# Tuning an antibody against a Serratia YdgH/BhsA/McbA-like protein

The target is a YdgH/BhsA/McbA-like domain containing protein from Serratia marcescens: MKFKVILITLGLFSASAFSAQEITRSEIHQYNKTGNVSISSFRGSFDGALNELRNKVSNKGGEYYRVSSLATSGDSSHWSGTAVIYEKK

The starting binder is an antibody Fv: VH: EVKLLESGPGLVAPSESLSITCTISGFSLTSHAVSWIRQPPGKGLEWLGVIKASGSTDFNSLFKSRLSITRDNSKSQVFLEMDSLQTDDTAMYYCAKLMSSIYFDYWGQGTSVTVSS VL: EIVMTQSPKFMSTSIGDRVNITCKATQNVEIYLTWYQQKPGQSPQALIFLITNRATGVPARFTGSGSGTDFTLTINNVKSEDLADYFCLQLDDLPPTFGSGTKLEIK

Backbone model:
């Protein structure tokens, strides 16, 4: 189908890789909570654990988030944490 | 490898302006915010402002009227401009990478600025 | 803005001792509390972020604890290389604010 090729090309042109954005406390007043995500015993770096939380927010269609917990069990390679999902009011 | 390096004038006369350049490598200015932080001799750290990945800025209200932060993404540089310097603006000036909205994970070595006649 | 008050201002200790440095915030900063070490002539380096997580390369003798408004950095088995200034940082709200600082000296 001609439209499949066009859609793939348009997808590449419009594939602004929309990643969820972290917000600060001063910004929260502009948003409503819509859900949360969590990771449990995620093996990786701190940066990797943050990316996993952000990816989970994005996979739920969330645009904005704030990390509410993120820590290791002491070995610094397994992360557990939560993030709250927000949407603009 | 993430690096930040400040470059500034060293000595500035009172009432003059300060310009400092932060050259970064190992990350993109469009992916991470960069803040300016200063430390007067023998004193604590003072946050001056930030340029966010989006290009928008926020400033400490104590300095907002005298500060400008801009960047050149193609040169991987962030610029701090501060007007009307006085002797109490004497400090070590740092640029620092913001890791998410959580903490400053990498700092430059700092550049010393002395405000004296 | 959120004021971060550290205690003590100065501490002189011996190698092998246990040191506690406290940081109090004027309001709840949730988990957004970081500890920095600044050795003489150097820029700050992160020790502990998000209250309890050690930054890469930080020895296990450094631990962080606390919640809400009250936070503690603990240095177990102090070593000569721990001579430094120590600062807390809150980044829960803008502007980010640093603690008043603690200067640790080794006898």
């Amino acid at each position: 189908m001609k439209f499949k090729v066009i859609l793939i090309t348009l997808g590449l042109f419009s594939a602004s890789a929309f990643s969820a954005q972290e917000i600060t406390r001063s910004e929260i007043h502009q948003y409503n909570k819509t859900g949360n995500v969590s990771i449990s015993s995620f093996r990786g770096s701190f940066d990797g654990a943050l990316n996993e939380l952000r990816n989970k927010v994005s996979n739920k269609g969330g645009e904005y988030y704030r990390v509410s917990s993120l820590a290791t069990s002491g070995d610094s390679s397994h992360w557990s944490g939560t993030a709250v999902i927000y949407e603009k009011k | 490898e993430v690096k930040l390096l400040e470059s500034g004038p060293g000595l500035v006369a009172p009432s003059e302006s300060l310009s400092i350049t932060c050259t970064i490598s190992g990350f993109s200015l469009t992916s991470h915010a960069v803040s300016w932080i200063r430390q007067p001799p023998g004193k604590g750290l003072e946050w001056l402002g930030v340029i966010k990945a989006s290009g928008s800025t926020d400033f400490n209200s104590l300095f907002k009227s005298r500060l400008s932060i801009t960047r050149d993404n193609s040169k991987s540089q962030v610029f701090l401009e501060m007007d009307s310097l006085q002797t109490d603006d004497t400090a070590m000036y740092y640029c620092a990478k913001l890791m998410s909205s959580i903490y400053f994970d990498y700092w430059g070595q700092g550049t010393s600025v002395t405000v004296s006649s | 803005e959120i004021v971060m008050t550290q205690s003590p201002k100065f501490m002189s200790t011996s190698i092998g001792d246990r040191v506690n440095i406290t940081c109090k915030a004027t309001q709840n900063v949730e988990i957004y509390l970081t500890w920095y070490q600044q050795k003489p002539g150097q820029s700050p380096q992160a020790l502990i972020f998000l209250i309890t997580n050690r930054a890469t390369g930080v020895p296990a003798r450094f631990t962080g604890s606390g919640s809400g408004t009250d936070f503690t950095l603990t240095i177990n088995n102090v070593k000569s290389e721990d001579l430094a200034d120590y600062f807390c940082l809150q980044l829960d709200d803008l502007p980010p604010t640093f603690g008043s600082g603690t200067k640790l000296e080794i006898k």

The site spans the target's E22 to S26 stretch, helical residues F46, D47 and L50, a strand from R66 to A71, and loop residues including T72, D75 and W79. The heavy chain's CDR-H3 meets E22 and the helix around F46, while the light chain shares F46 and covers R25, S26, the strand and W79.

Binder residues are marked heavy or light, and all others belong to the target. Numbering runs sequentially along each chain, without an antibody scheme. All structures and binding outcomes here are computed, not measured. Each trial mutates the parent, the best design so far.

## 1. Light I31L+Y32F+L50F

What happens when these mutations reshape an aliphatic side chain, remove a hydroxyl and add a ring? Computed binding goes down.

In the parent, light I31 lies along target V67 to S69, light Y32 hydrogen-bonds to the V67 backbone, and light L50 touches F46 and L70. The mutant has no reliable pose, so contacts cannot single out a cause.

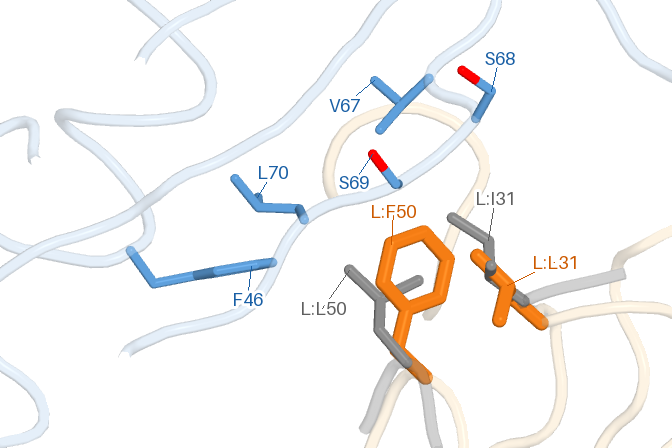
Light I31L and L50F are shown by target F46 and V67 to L70, with old side chains gray, new ones orange and target residues blue. The close-ups each come from a single predicted structure, whose polar contacts are dashed; the description keeps to bonds found in a majority of the models.

## 2. Light Y32W

How does the larger tryptophan fare in place of light Y32? Computed binding drops sharply.

The tyrosine rests against target R66 and bonds to the V67 backbone. No dependable pose emerges with tryptophan, which may be too bulky or unable to reproduce that bond.

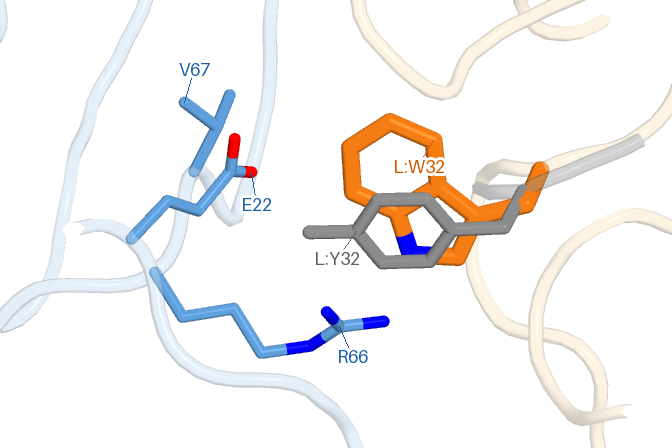
Light Y32W is shown with target E22, R66 and V67.

## 3. Heavy I102P

What does a proline at heavy 102 do in CDR-H3? It sends computed binding far down.

Heavy I102 sits against the hydrophobic target residues F46 and L50. The mutant cannot be placed with confidence, but proline plausibly offers less surface to this patch and constrains the loop's backbone.

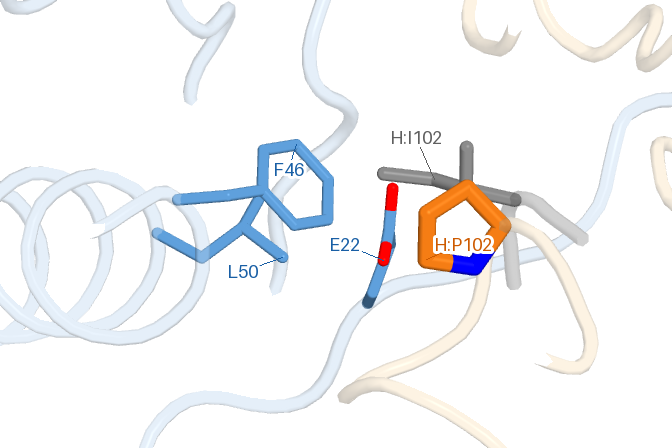
Heavy I102P appears beside target E22, F46 and L50.

## 4. Light E30R+I31P+Y32F

How does CDR-L1 respond to a charge reversal, a proline and the removal of a hydroxyl? Computed binding falls steeply.

Light E30 forms salt bridges with target R25 and R66, which would probably repel an arginine. The other mutations could disturb the fit along the target strand. Without a trustworthy pose, these remain guesses, and no mutation is isolated.

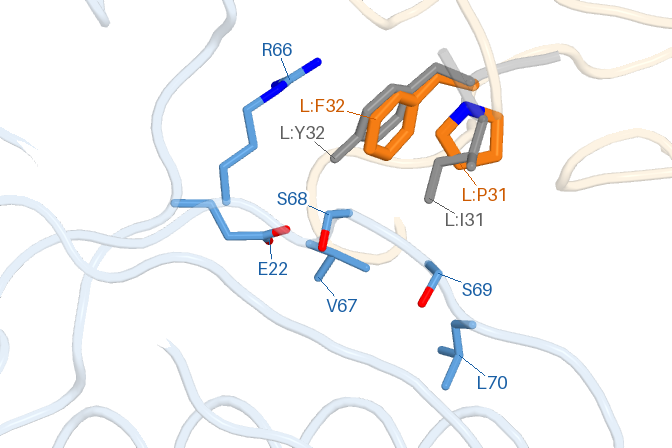
Light Y32F and I31P are drawn with target E22 and R66 to L70.

## 5. Heavy H32Y+A33G + light V29I

What comes of mutating CDR-H1 and CDR-L1 residues that have no steady contact with the target? Computed binding goes up, and this design becomes the parent.

Heavy Y32 now hydrogen-bonds to target D47, while heavy G33 and light I29 still make no lasting contact. Tyrosine's longer reach is a plausible explanation, though the other mutations could contribute through loop shape.

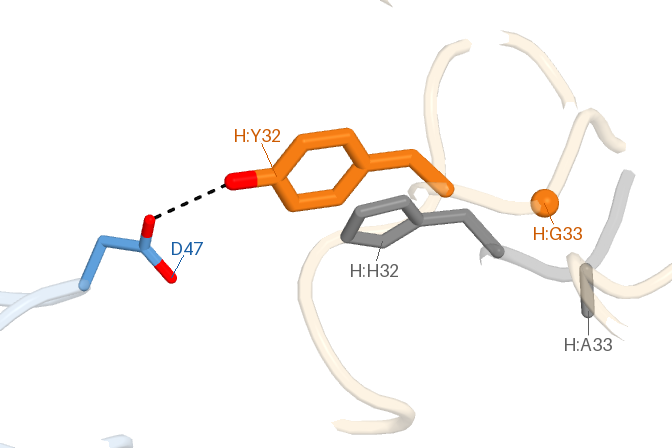
Heavy H32Y and A33G are shown with target D47.

## 6. Heavy I102N

What if heavy I102 becomes asparagine, similar in size but polar? Computed binding goes down a long way.

The residue leaves target F46 and L50 for E22, and the pose shifts. Heavy Y32 trades D47 for N51 and R54, heavy M99 loses F46, and light I31 loses S68. Together with the proline result, this suggests that a sizeable hydrophobic side chain here helps position the antibody.

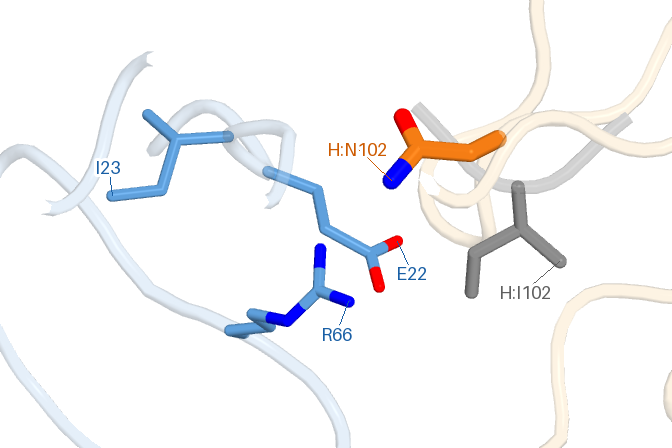
Heavy I102N is shown near target E22, I23 and R66, with the old binder laid onto the new pose.

## 7. Light E30I+N53T+D93E

How does a mutation in each light CDR play out? The result is a large fall in computed binding.

Light I30 lacks the glutamate's salt bridges to target R25 and R66. Light T53 keeps W79 but loses the asparagine's hydrogen bonds to the L70 and T72 backbone. Light E93 only grazes R25 and S26, where aspartate bonded to S26. Heavy Y32 also loses its D47 bond, and any of these losses could matter.

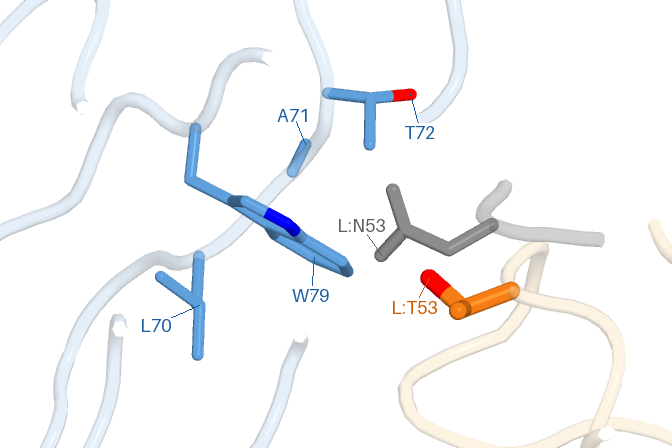
Light N53T appears with target L70, A71, T72 and W79.

## 8. Heavy Y32D

What does aspartate do in place of heavy Y32? Computed binding goes down.

The hydrogen bond to target D47 disappears with nothing steady in its place, and light N53 loses its bond to T72. Aspartate is short and shares D47's charge, so this position seems to prefer a long, neutral hydrogen-bond donor.

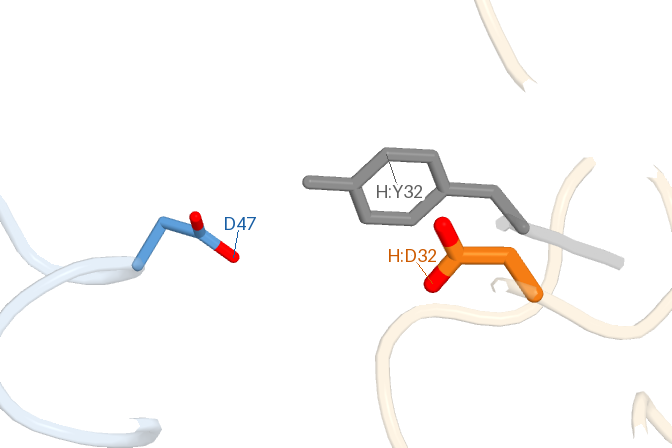
Heavy Y32D is drawn with target D47.

## 9. Heavy S101L

What follows when the small, polar heavy S101 becomes leucine? Computed binding rises sharply, and the mutation joins the parent.

Serine touches only target E22, whereas leucine also reaches I23. Elsewhere, light D93 gains a hydrogen bond to T24. The larger side chain probably buries more nonpolar surface against this target loop.

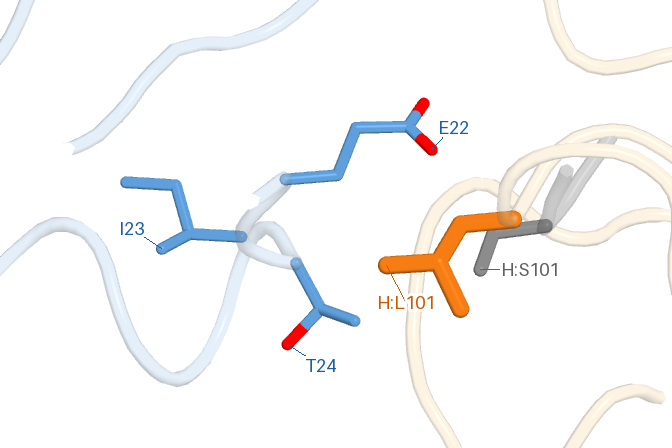
Heavy S101L is shown by target E22, I23 and T24.

## 10. Light I31F+D92M+D93Q

What is the effect of adding a ring to CDR-L1 while neutralizing the CDR-L3 aspartates? Computed binding plunges.

In the parent, light D92 forms salt bridges with target R25 and R66, light D93 bonds to T24 and S26, and light I31 lines the strand. The mutant's pose is too uncertain to read. Lost charge pairing and crowding by phenylalanine are both possible causes.

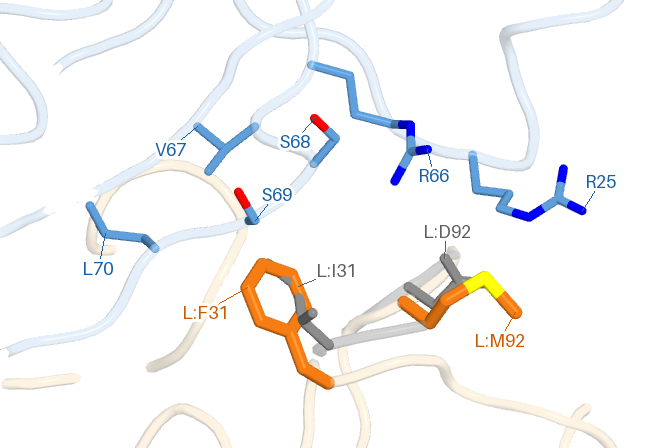
Light I31F and D92M appear with target R25 and R66 to L70.

## 11. Heavy S100G

What happens when heavy S100 gives up its side chain? Computed binding goes up, and the glycine is carried forward.

Serine hydrogen-bonds to target E22, while glycine merely brushes E22 and target L50. Heavy Y32 settles against D47, and heavy I102 loses touch with target L50. These contacts do not clearly explain the gain, though glycine may let CDR-H3 adopt a more favorable shape.

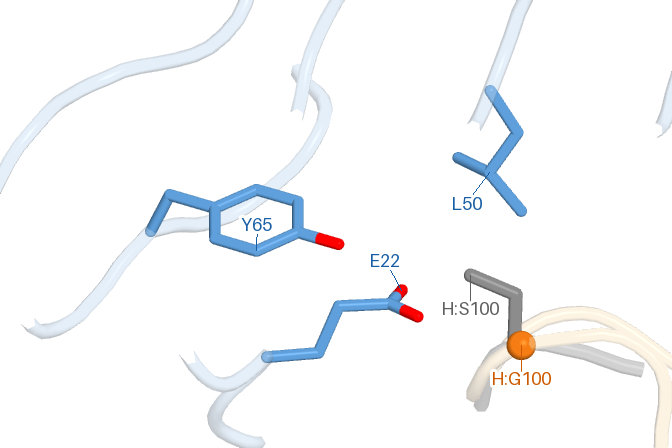
Heavy S100G is drawn with target E22, L50 and Y65.

## 12. Heavy Y32E + light F49N+L50Q

How do charged and polar side chains fare in place of these rings and a leucine? Computed binding ends up far lower.

Heavy E32 exchanges the tyrosine's D47 contacts for a salt bridge with target R54. Light N49 loses W79 and scarcely reaches F46, while light Q50 still meets F46 and L70. Weaker aromatic packing may outweigh the new salt bridge, but the effects cannot be separated.

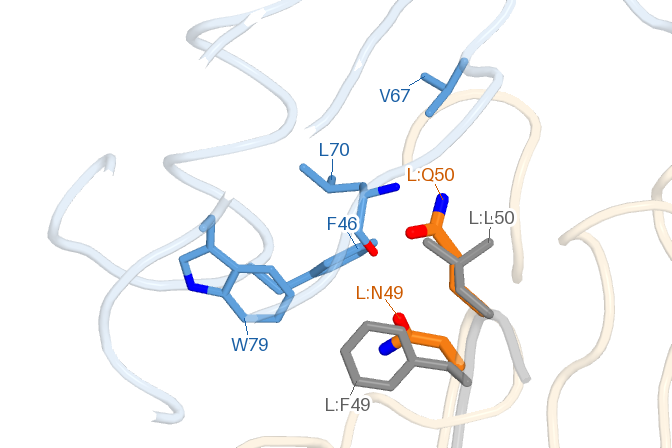
Light L50Q and F49N are shown with target F46, V67, L70 and W79.

## 13. Light F49W

What about a larger aromatic at the framework residue light F49? Computed binding goes down steeply.

Tryptophan touches target F46 and W79, as phenylalanine does. However, light L50 loses F46, and light N53 loses both W79 and its bond to the T72 backbone. The bigger ring appears to keep its own contacts by displacing its neighbors.

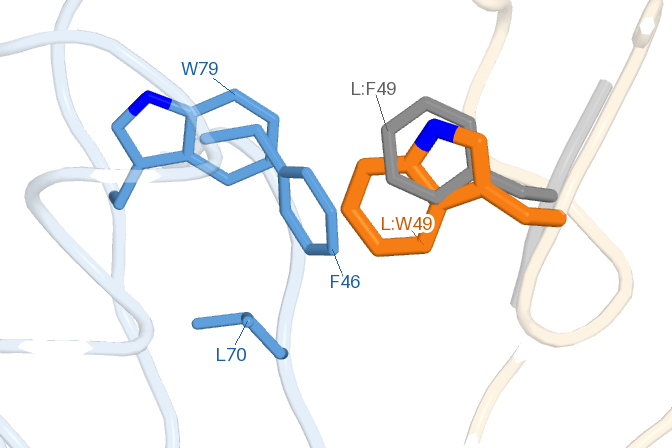
Light F49W appears beside target F46, L70 and W79.

## 14. Heavy Y32H + light Y32L+D92E

What results from restoring the heavy histidine, swapping a light tyrosine for leucine and lengthening an acid? There is a large drop in computed binding.

Heavy H32 and light L32 lose the tyrosines' hydrogen bonds and hardly reach target D47 and R66, respectively. Light E92 keeps the salt bridges to R25 and R66 but loses its backbone hydrogen bonds, and light E30 lets go of R25. Geometry may matter as well as charge, though no single mutation can be blamed.

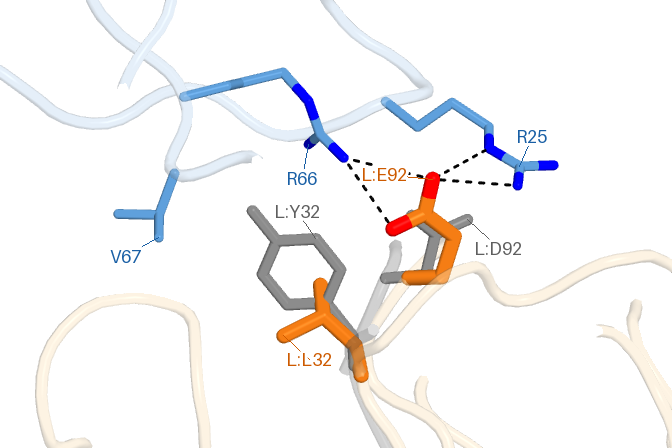
Light D92E and Y32L are drawn with target R25, R66 and V67.

## 15. Light R54E

What does reversing the charge of light R54 in CDR-L2 do? Computed binding stays about the same, and the parent is kept.

Arginine forms a salt bridge with target D75, whereas glutamate makes no steady contact. The bridge apparently contributes little, perhaps because water competes for both partners.

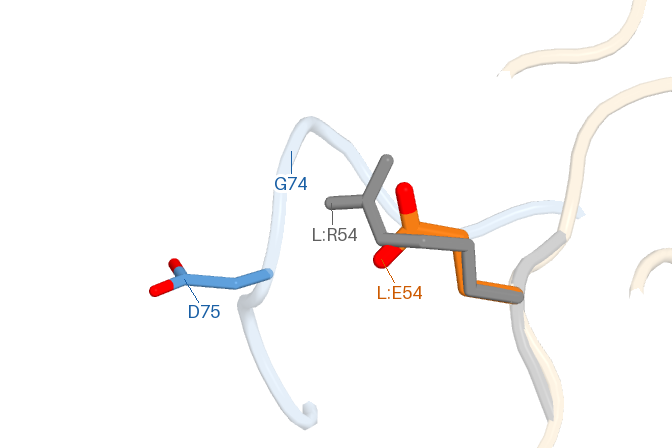
Light R54E is shown near target G74 and D75.

## The resulting design

The best design carries heavy H32Y+A33G+S100G+S101L and light V29I, and its computed binding is far above that of the start.

Its sequence is: VH: EVKLLESGPGLVAPSESLSITCTISGFSLTSYGVSWIRQPPGKGLEWLGVIKASGSTDFNSLFKSRLSITRDNSKSQVFLEMDSLQTDDTAMYYCAKLMGLIYFDYWGQGTSVTVSS VL: EIVMTQSPKFMSTSIGDRVNITCKATQNIEIYLTWYQQKPGQSPQALIFLITNRATGVPARFTGSGSGTDFTLTINNVKSEDLADYFCLQLDDLPPTFGSGTKLEIK

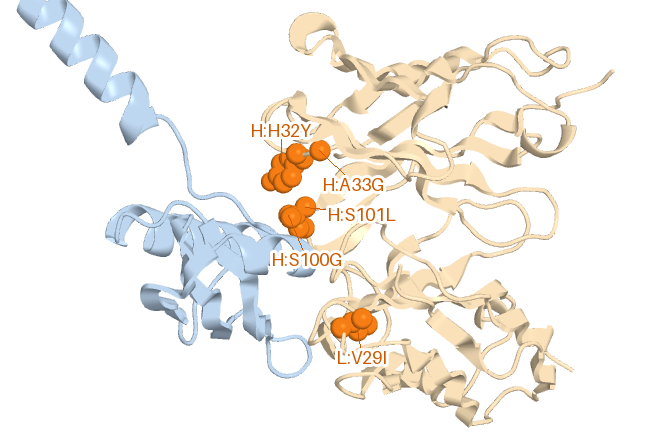
The whole complex shows the target in pale blue and the binder in pale orange, with side chains that differ from the start as orange spheres.

## What this target wants from a binder

Around target F46 and W79, the predictions favor closely fitted hydrophobic side chains: heavy M99, I102 and Y103, and light F49 and L50. They also favor leucine at heavy 101 against E22 and I23, glycine at heavy 100, and tyrosine at heavy 32 to reach D47.

The light chain supplies most of the polar contacts in the favored design. Acidic light E30 and D92 pair with target R25 and R66, and light D93 bonds to T24 and S26. Light Y32 and N53 hydrogen-bond to the target backbone along and just beyond the strand, which light I31 lines. Of these, only light Y32 is mutated alone, so the others' individual importance is less certain. The charge at light 54 seems to matter little.

The predictions argue against tryptophan at light 32 or 49, proline or asparagine at heavy 102, and an acid at heavy 32. They also disfavor combinations that remove the acids facing R25 and R66 or put polar side chains against F46.